A binder for this site must cover exposed aromatic and aliphatic side chains on a set of strands while also satisfying the charged and polar groups around them. The target is a VOC domain-containing protein from Gammaproteobacteria, and the binder is a helical minibinder of 76 residues. All structures and outcomes here come from computation, with no laboratory measurement behind them.

Target sequence: MNTHAISWFAIPVLDLERARRFYNTLFDITMDDLETSAGTCAVFPQVKTGIAGSLNPFMDIKPSTDSGVTIWLNAGKDLSVALGRVETAGGKILQSKEQIGKFGYIAMIIDTEGNRIGLHSLQ

Starting binder: SPQAEAEDMASFPMILQAAERIAIVKQSPGGEEVLRELRRLFHQMISAADRDDQESVARVAAELEREFREFMRARQ

Predicted structure:
């Protein structure tokens, strides 16, 4: 495995525009449209060698709080910035910012779609 | 040191897995007592990782996993 274990991630959503607004607000970003044969997705901005992913509004995979994989999103330098926006953006905080020793900080949230999402930062 | 880096690579995913277990229990009805115990173990794992004591990280992680599995099995 040369660099990263994943090439892409997909977050199932029920309402694409609601979810887009949530993540745009959370990370202060603009998610662009991606047209696929299954329909339109919203795509996280991709930096040069970084990993990106999409919000997929395809009804065949449902958001979940207690099943499936956990995605640990890179919340930038300090996850407090994103975490402070979660409730205003329509999400819920399951676990506020907590230091995990030398590995930095984590939080756990529920997005507007019902997905349990991890946040990680070094500060 | 390569050994310390290897121990960090083992401890970090165990800590994230424990955080997952805690989040699941937090969302579960009747999990208040188990949640308290899991959080105690979680903080022990973090403290052990900060001391580079991977053996204790793994031991406490296994105890946390046992507590979690007992809680989840009782709810089936």
């Amino acid at each position: 495995m040369n660099t990263h274990a994943i090439s892409w991630f997909a977050i199932p959503v029920l309402d694409l525009e609601r979810a887009r607004r949530f993540y745009n607000t959370l990370f202060d970003i603009t998610m662009d449209d991606l047209e696929t044969s299954a329909g339109t997705c919203a795509v996280f901005p991709q930096v040069k060698t970084g990993i990106a992913g999409s919000l997929n509004p395809f009804m065949d995979i449902k958001p979940s709080t207690d099943s499936g994989v956990t995605i640990w999103l890179n919340a930038g330098k300090d996850l407090s910035v994103a975490l402070g926006r979660v409730e205003t953006a329509g999400g819920k905080i399951l676990q506020s910012k907590e230091q995990i020793g030398k590995f930095g900080y984590i939080a756990m949230i529920i997005d507007t779609e019902g997905n349990r999402i991890g946040l990680h930062s070094l500060q | 040191s390569p050994q310390a880096e290897a121990e960090d690579m083992a401890s970090f995913p165990m800590i994230l897995q424990a955080a997952e277990r805690i989040a699941i229990v937090k969302q579960s009805p009747g999990g208040e007592e188990v949640l308290r115990e899991l959080r105690r173990l979680f903080h022990q794992m973090i403290s052990a990782a900060d001391r580079d004591d991977q053996e204790s990280v793994a031991r406490v992680a296994a105890e946390l996993e046992r507590e979690f599995r007992e809680f989840m099995r009782a709810r089936q």

The binder's first helix lies across target Trp72, Ile100, Phe103 and Met108, and its second runs beside the target stretch from Gln95 to Lys102. Every mutation is in the binder, and each mutant is compared with the reference, the best design so far.

## Mutant 1

Q: Ser11 rests on target Phe103, while Lys26 lies against target Leu94 and hydrogen-bonds to its backbone. Is a mutant with Ser11 to Gly and Lys26 to Arg at least as good as the reference?

A: Yes, it is predicted to match it, so the reference stays. Arg26 keeps both contacts and adds a hydrogen bond to target Gln95, but Gly11 only grazes Phe103. Other contacts disappear, including binder Glu20's salt bridge to target Arg116, so gains and losses may cancel.

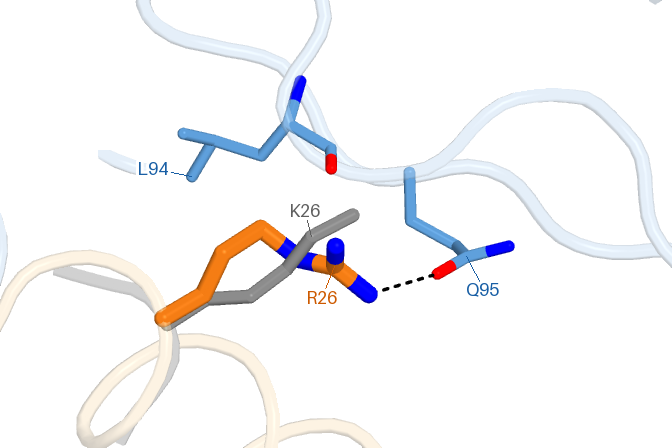
Lys26 to Arg beside target Leu94 and Gln95, with the old side chain gray, the new one orange and target residues blue. Dashes in these pictures mark polar contacts in a single prediction; the text follows the consensus of the predictions, so the two can differ.

## Mutant 2

Q: Ile46, in the second helix, sits against target Ile100. Would Ile46 to Met strengthen the binder's grip?

A: No, the predicted grip weakens, and Ile46 stays. Methionine cannot be placed reliably, so its contacts are unknown. A compact, branched side chain may suit this spot better than a long, flexible one.

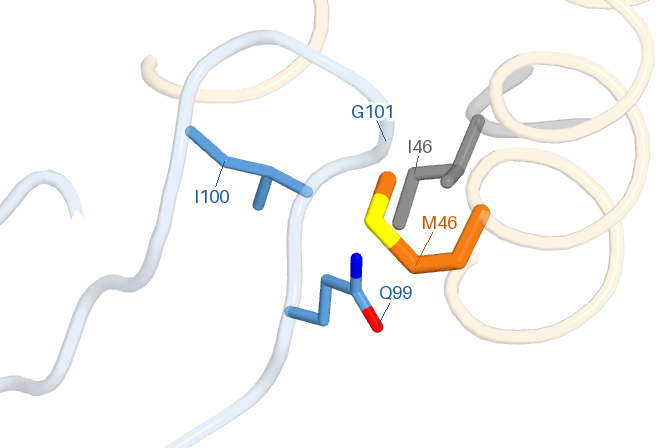
Ile46 to Met, with target Gln99, Ile100 and Gly101.

## Mutant 3

Q: Leu16, in the first helix, leans on target Trp72. Would Leu16 to Glu be a gain or a loss for binding?

A: A predicted loss, and it is not kept. The glutamate's position is uncertain, but putting a charge against a largely nonpolar ring probably carries a cost in shedding water.

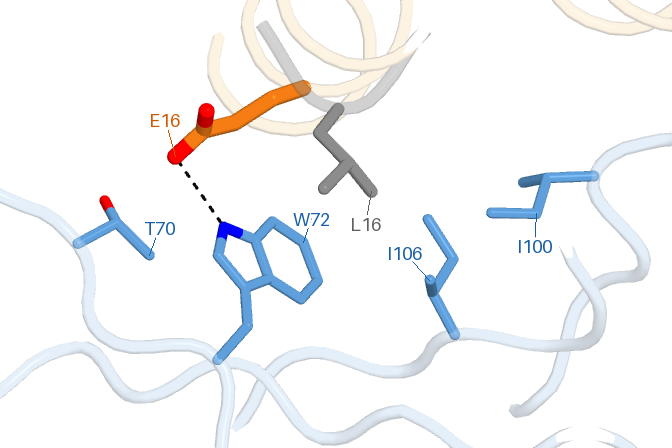
Leu16 to Glu, with target Thr70, Trp72, Ile100 and Ile106.

## Mutant 4

Q: Ala18, in the first helix, makes no lasting contact with the target. Does Ala18 to Gly measure up to the reference?

A: Yes, it comes out about level in the prediction, and the reference is unchanged. Gly18 also stays clear of the target, which suggests the lost methyl group matters little.

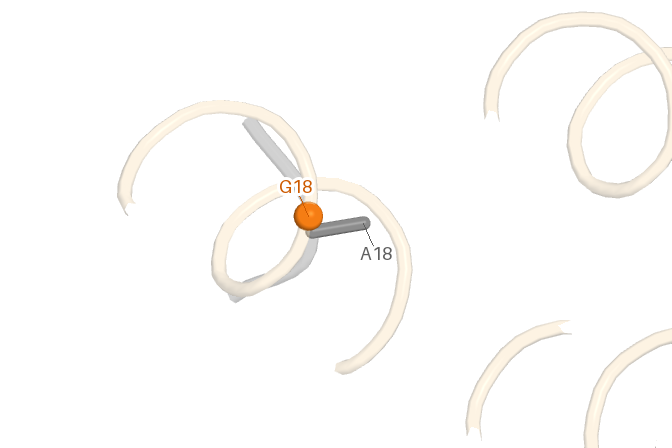
Ala18 to Gly, with no target residue near enough to show.

## Mutant 5

Q: Glu20 hydrogen-bonds to target Thr70 and forms a salt bridge with target Arg116. Further along the first helix, Gln27 touches target Thr65 and Leu94, hydrogen-bonding to the former. Would Glu20 to Asp with Gln27 to Leu tighten binding?

A: Yes, predicted binding strengthens, and this becomes the reference. Asp20 keeps both polar interactions and also nestles against Thr70, while Leu27 gives up the hydrogen bond but still touches both partners. Binder Ile24 now meets target Asp66 and Arg116, and Lys26 stops packing against Leu94. The shorter acid may draw the helix closer, and leucine may suit its nonpolar neighbour, but neither mutation is tested alone.

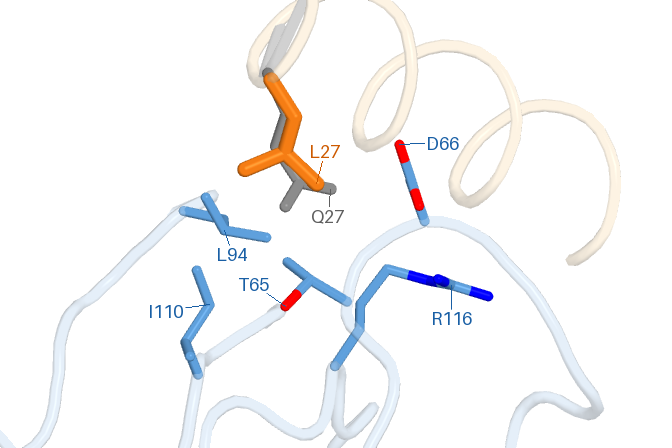
Gln27 to Leu, with target Thr65, Asp66, Leu94, Ile110 and Arg116.

## Mutant 6

Q: Glu7, early in the first helix, has no stable partner on the target. Is Glu7 to Asp a gain or a loss?

A: A computed gain, and it is carried forward. Asp7 has the same charge and likewise finds no partner, so the contacts do not explain the improvement.

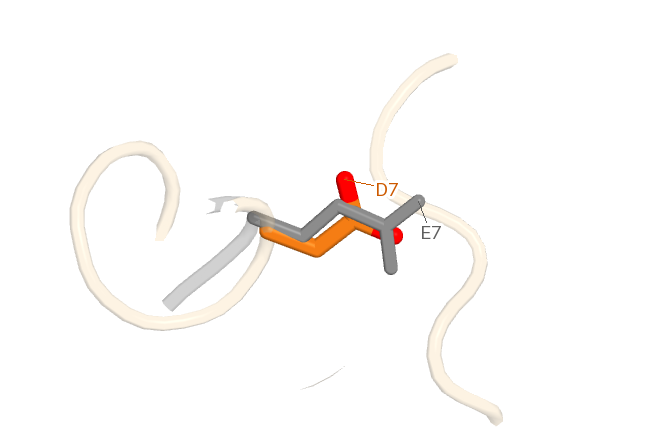
Glu7 to Asp, with no target residue within drawing range.

## Mutant 7

Q: Pro13 lies within the first helix, without consistent target contact. Does Pro13 to Gly clear the bar set by the reference?

A: Yes, and it is predicted to surpass it by far, becoming the new reference. Gly13 makes no consistent contact either, so any benefit is presumably indirect. Proline constrains the backbone and lacks the amide hydrogen used in helical bonding, and removing it may let binder Phe12 and Leu16 settle better.

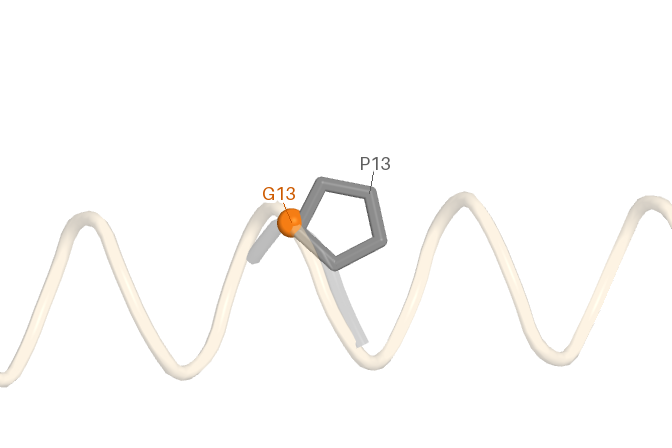
Pro13 to Gly, with no target residue close enough to appear.

## Mutant 8

Q: Gly13 has no regular target partner, while Ala23, in the same helix, rests on target Met108. Would Gly13 to Ala with Ala23 to Ser strengthen the grip?

A: No, the modelled grip is far weaker, and both are dropped. Ala13 gains no partner. Ser23 touches target Leu94 and Met108, hydrogen-bonds to Arg116 and makes a backbone hydrogen bond with Gln95. These bonds may not repay burying a hydroxyl among nonpolar groups, although the loss cannot be assigned to either mutation alone.

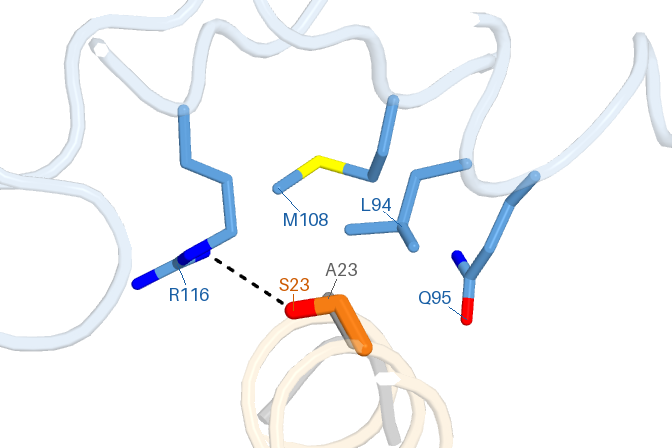
Ala23 to Ser, with target Leu94, Gln95, Met108 and Arg116.

## Mutant 9

Q: In the current reference, Lys26 hydrogen-bonds to target Gln95 and the backbone of target Leu94. Would Lys26 to Tyr help or hurt binding?

A: It is predicted to hurt, so lysine stays. Tyr26 lies against Leu94 but makes neither hydrogen bond. This strand seems to prefer a flexible, positively charged donor to a ring.

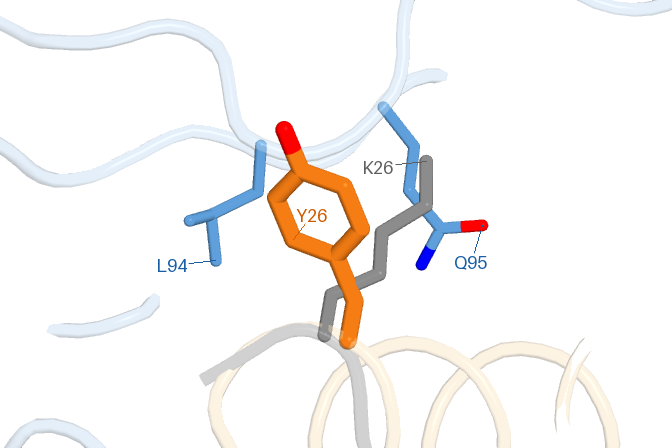
Lys26 to Tyr, with target Leu94 and Gln95.

## Mutant 10

Q: Ala23 meets target Met108 with only a methyl group for a side chain. Does Ala23 to Arg at least equal the reference?

A: No, it falls far short in the prediction and is discarded. Arg23 hydrogen-bonds to the backbone of target Thr65 and presses on target Leu94, Met108 and Arg116, bringing positive charges together. Binder Ile24 loses Arg116, and binder Leu27 loses Thr65. Crowding and repulsion probably outweigh the added contacts.

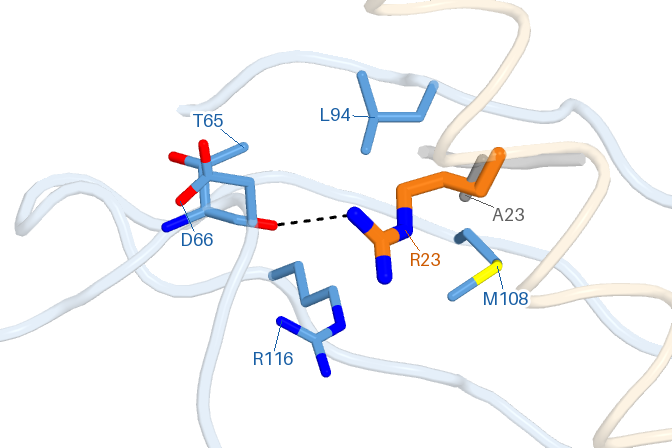
Ala23 to Arg, with target Thr65, Asp66, Leu94, Met108 and Arg116.

## Mutant 11

Q: Asp8, in the first helix, forms a salt bridge with target Lys102 and touches target Phe103. Phe42, in the second, lies on target Glu98. Would Asp8 to Leu with Phe42 to Leu improve the hold?

A: No, the computed hold weakens, and neither is kept. Leu8 touches both partners without the salt bridge, Leu42 hardly reaches Glu98, and binder Ala19 loses target Trp72. The missing charge pair, the reduced packing or both could be responsible.

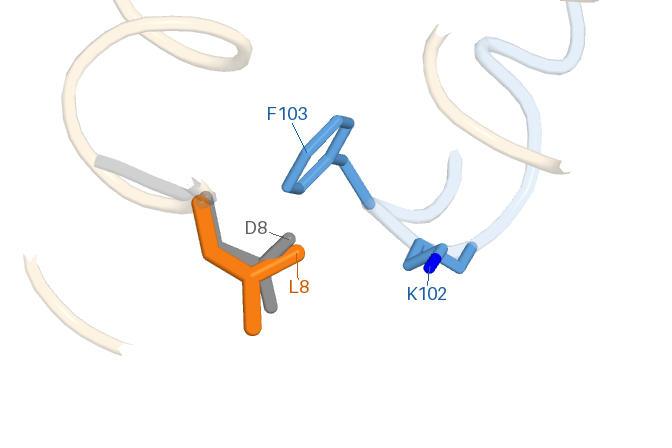
Asp8 to Leu, with target Lys102 and Phe103.

## Mutant 12

Q: Ala48, in the second helix, has no persistent contact with the target. Is Ala48 to Leu a gain or a loss?

A: Neither, by the prediction, so the reference stands. Leu48 does not engage the target either, and its extra bulk probably lies outside the interface.

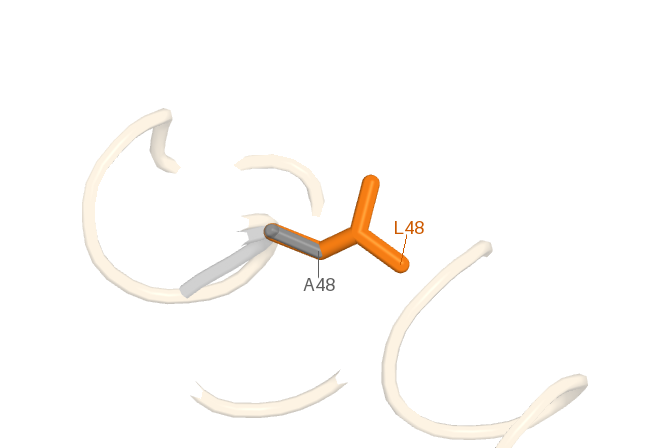
Ala48 to Leu, with no target residue near enough to draw.

## Mutant 13

Q: From the second helix, Arg39 hydrogen-bonds to target Gln95 and forms a salt bridge with target Glu98. Does Arg39 to Tyr keep pace with the reference?

A: No, it is predicted to fall short, and arginine remains. Tyr39 only brushes those residues. A neutral ring apparently cannot replace a long, positive side chain that serves both an amide and an acid.

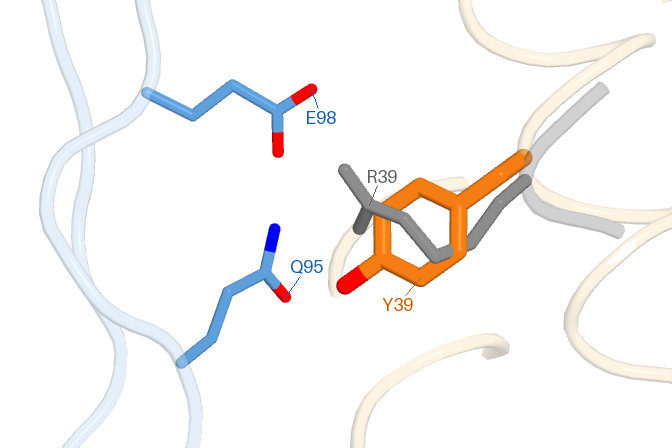
Arg39 to Tyr, with target Gln95 and Glu98.

## Mutant 14

Q: Phe12, in the first helix, fits against target Ile100, Phe103 and His120. Would Phe12 to Ile strengthen binding?

A: No, binding is expected to weaken, so Phe12 is retained. Ile12 reaches only Phe103. Though still hydrophobic, it probably lacks the breadth to span this patch.

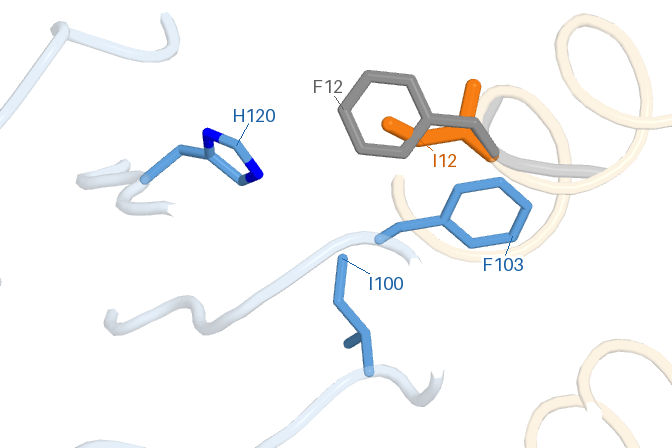
Phe12 to Ile, with target Ile100, Phe103 and His120.

## Mutant 15

Q: Lys26, late in the first helix, donates hydrogen bonds to target Gln95 and the Leu94 backbone. Would Lys26 to Phe be a gain or a loss?

A: A modelled loss, and the reference holds. Like tyrosine, Phe26 rests on Leu94 without either bond. Since arginine keeps hydrogen bonding in the roughly neutral first mutant, these bonds are the likely requirement.

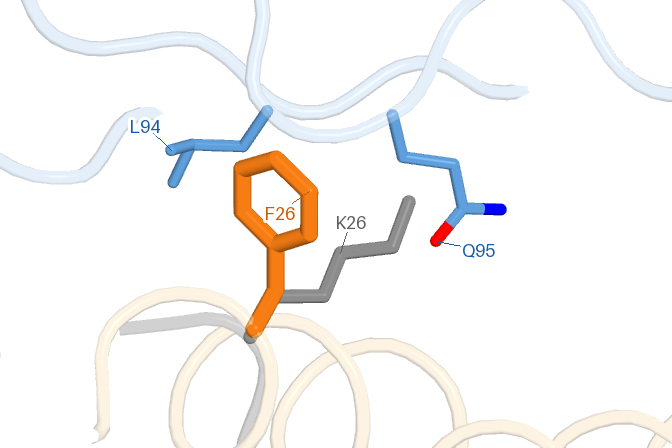
Lys26 to Phe, with target Leu94 and Gln95.

## Mutant 16

Q: Leu16 sits against target Trp72. Is Leu16 to Phe at least as good as the reference?

A: No, it is predicted to be far worse and is not adopted. Phe16 touches target Trp72, Ile100, Ile106 and His120, but binder Phe12 loses Ile100 and binder Ile24 loses target Arg116. The larger ring probably gains its contacts by displacing its neighbours.

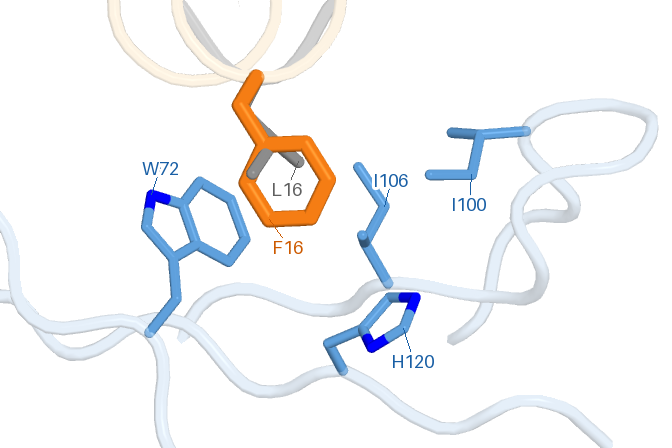
Leu16 to Phe, with target Trp72, Ile100, Ile106 and His120.

## The resulting design

The best design is mutant 7, which carries Glu7 to Asp, Pro13 to Gly, Glu20 to Asp and Gln27 to Leu. It is predicted to bind far better than the start, and its interface is modelled with confidence.

Final binder: SPQAEADDMASFGMILQAADRIAIVKLSPGGEEVLRELRRLFHQMISAADRDDQESVARVAAELEREFREFMRARQ

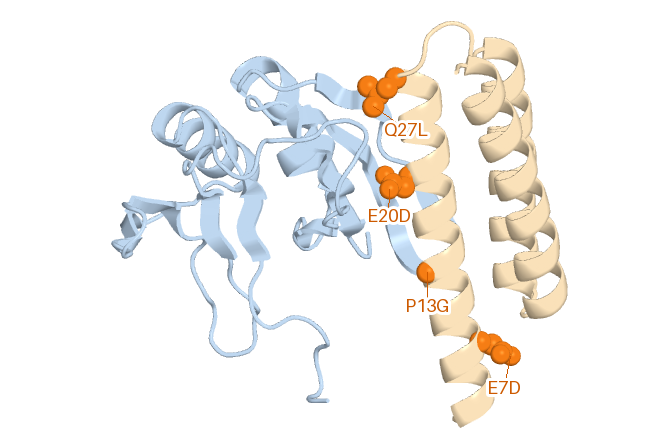
The whole final complex, with the target pale blue, the binder pale orange and side chains that differ from the start as orange spheres.

## What this target wants

The predictions favor a nonpolar centre with closely matched sizes. That means a broad ring at binder position 12 for target Ile100, Phe103 and His120, leucine at 16 for target Trp72, alanine at 23 for target Met108, and isoleucine at 46 for target Ile100.

Around that centre, they favor a flexible, positive hydrogen-bond donor at 26 for target Leu94 and Gln95, and arginine at 39 for target Gln95 and Glu98. Binder Asp20, facing target Arg116, and binder Leu27, on target Thr65 and Leu94, are supported only as a pair. The same holds for keeping binder Asp8 by target Lys102 and binder Phe42 on target Glu98. Outside the contacts, aspartate at 7 and especially glycine in place of proline at 13 are favored, for uncertain reasons.

The predictions argue against an acid or a larger ring at 16, a bulky positive residue at 23, aromatics at 26, tyrosine at 39, isoleucine at 12 and methionine at 46. On this surface, a side chain that touches more of the target can still lower predicted binding, particularly when its neighbours lose their own contacts.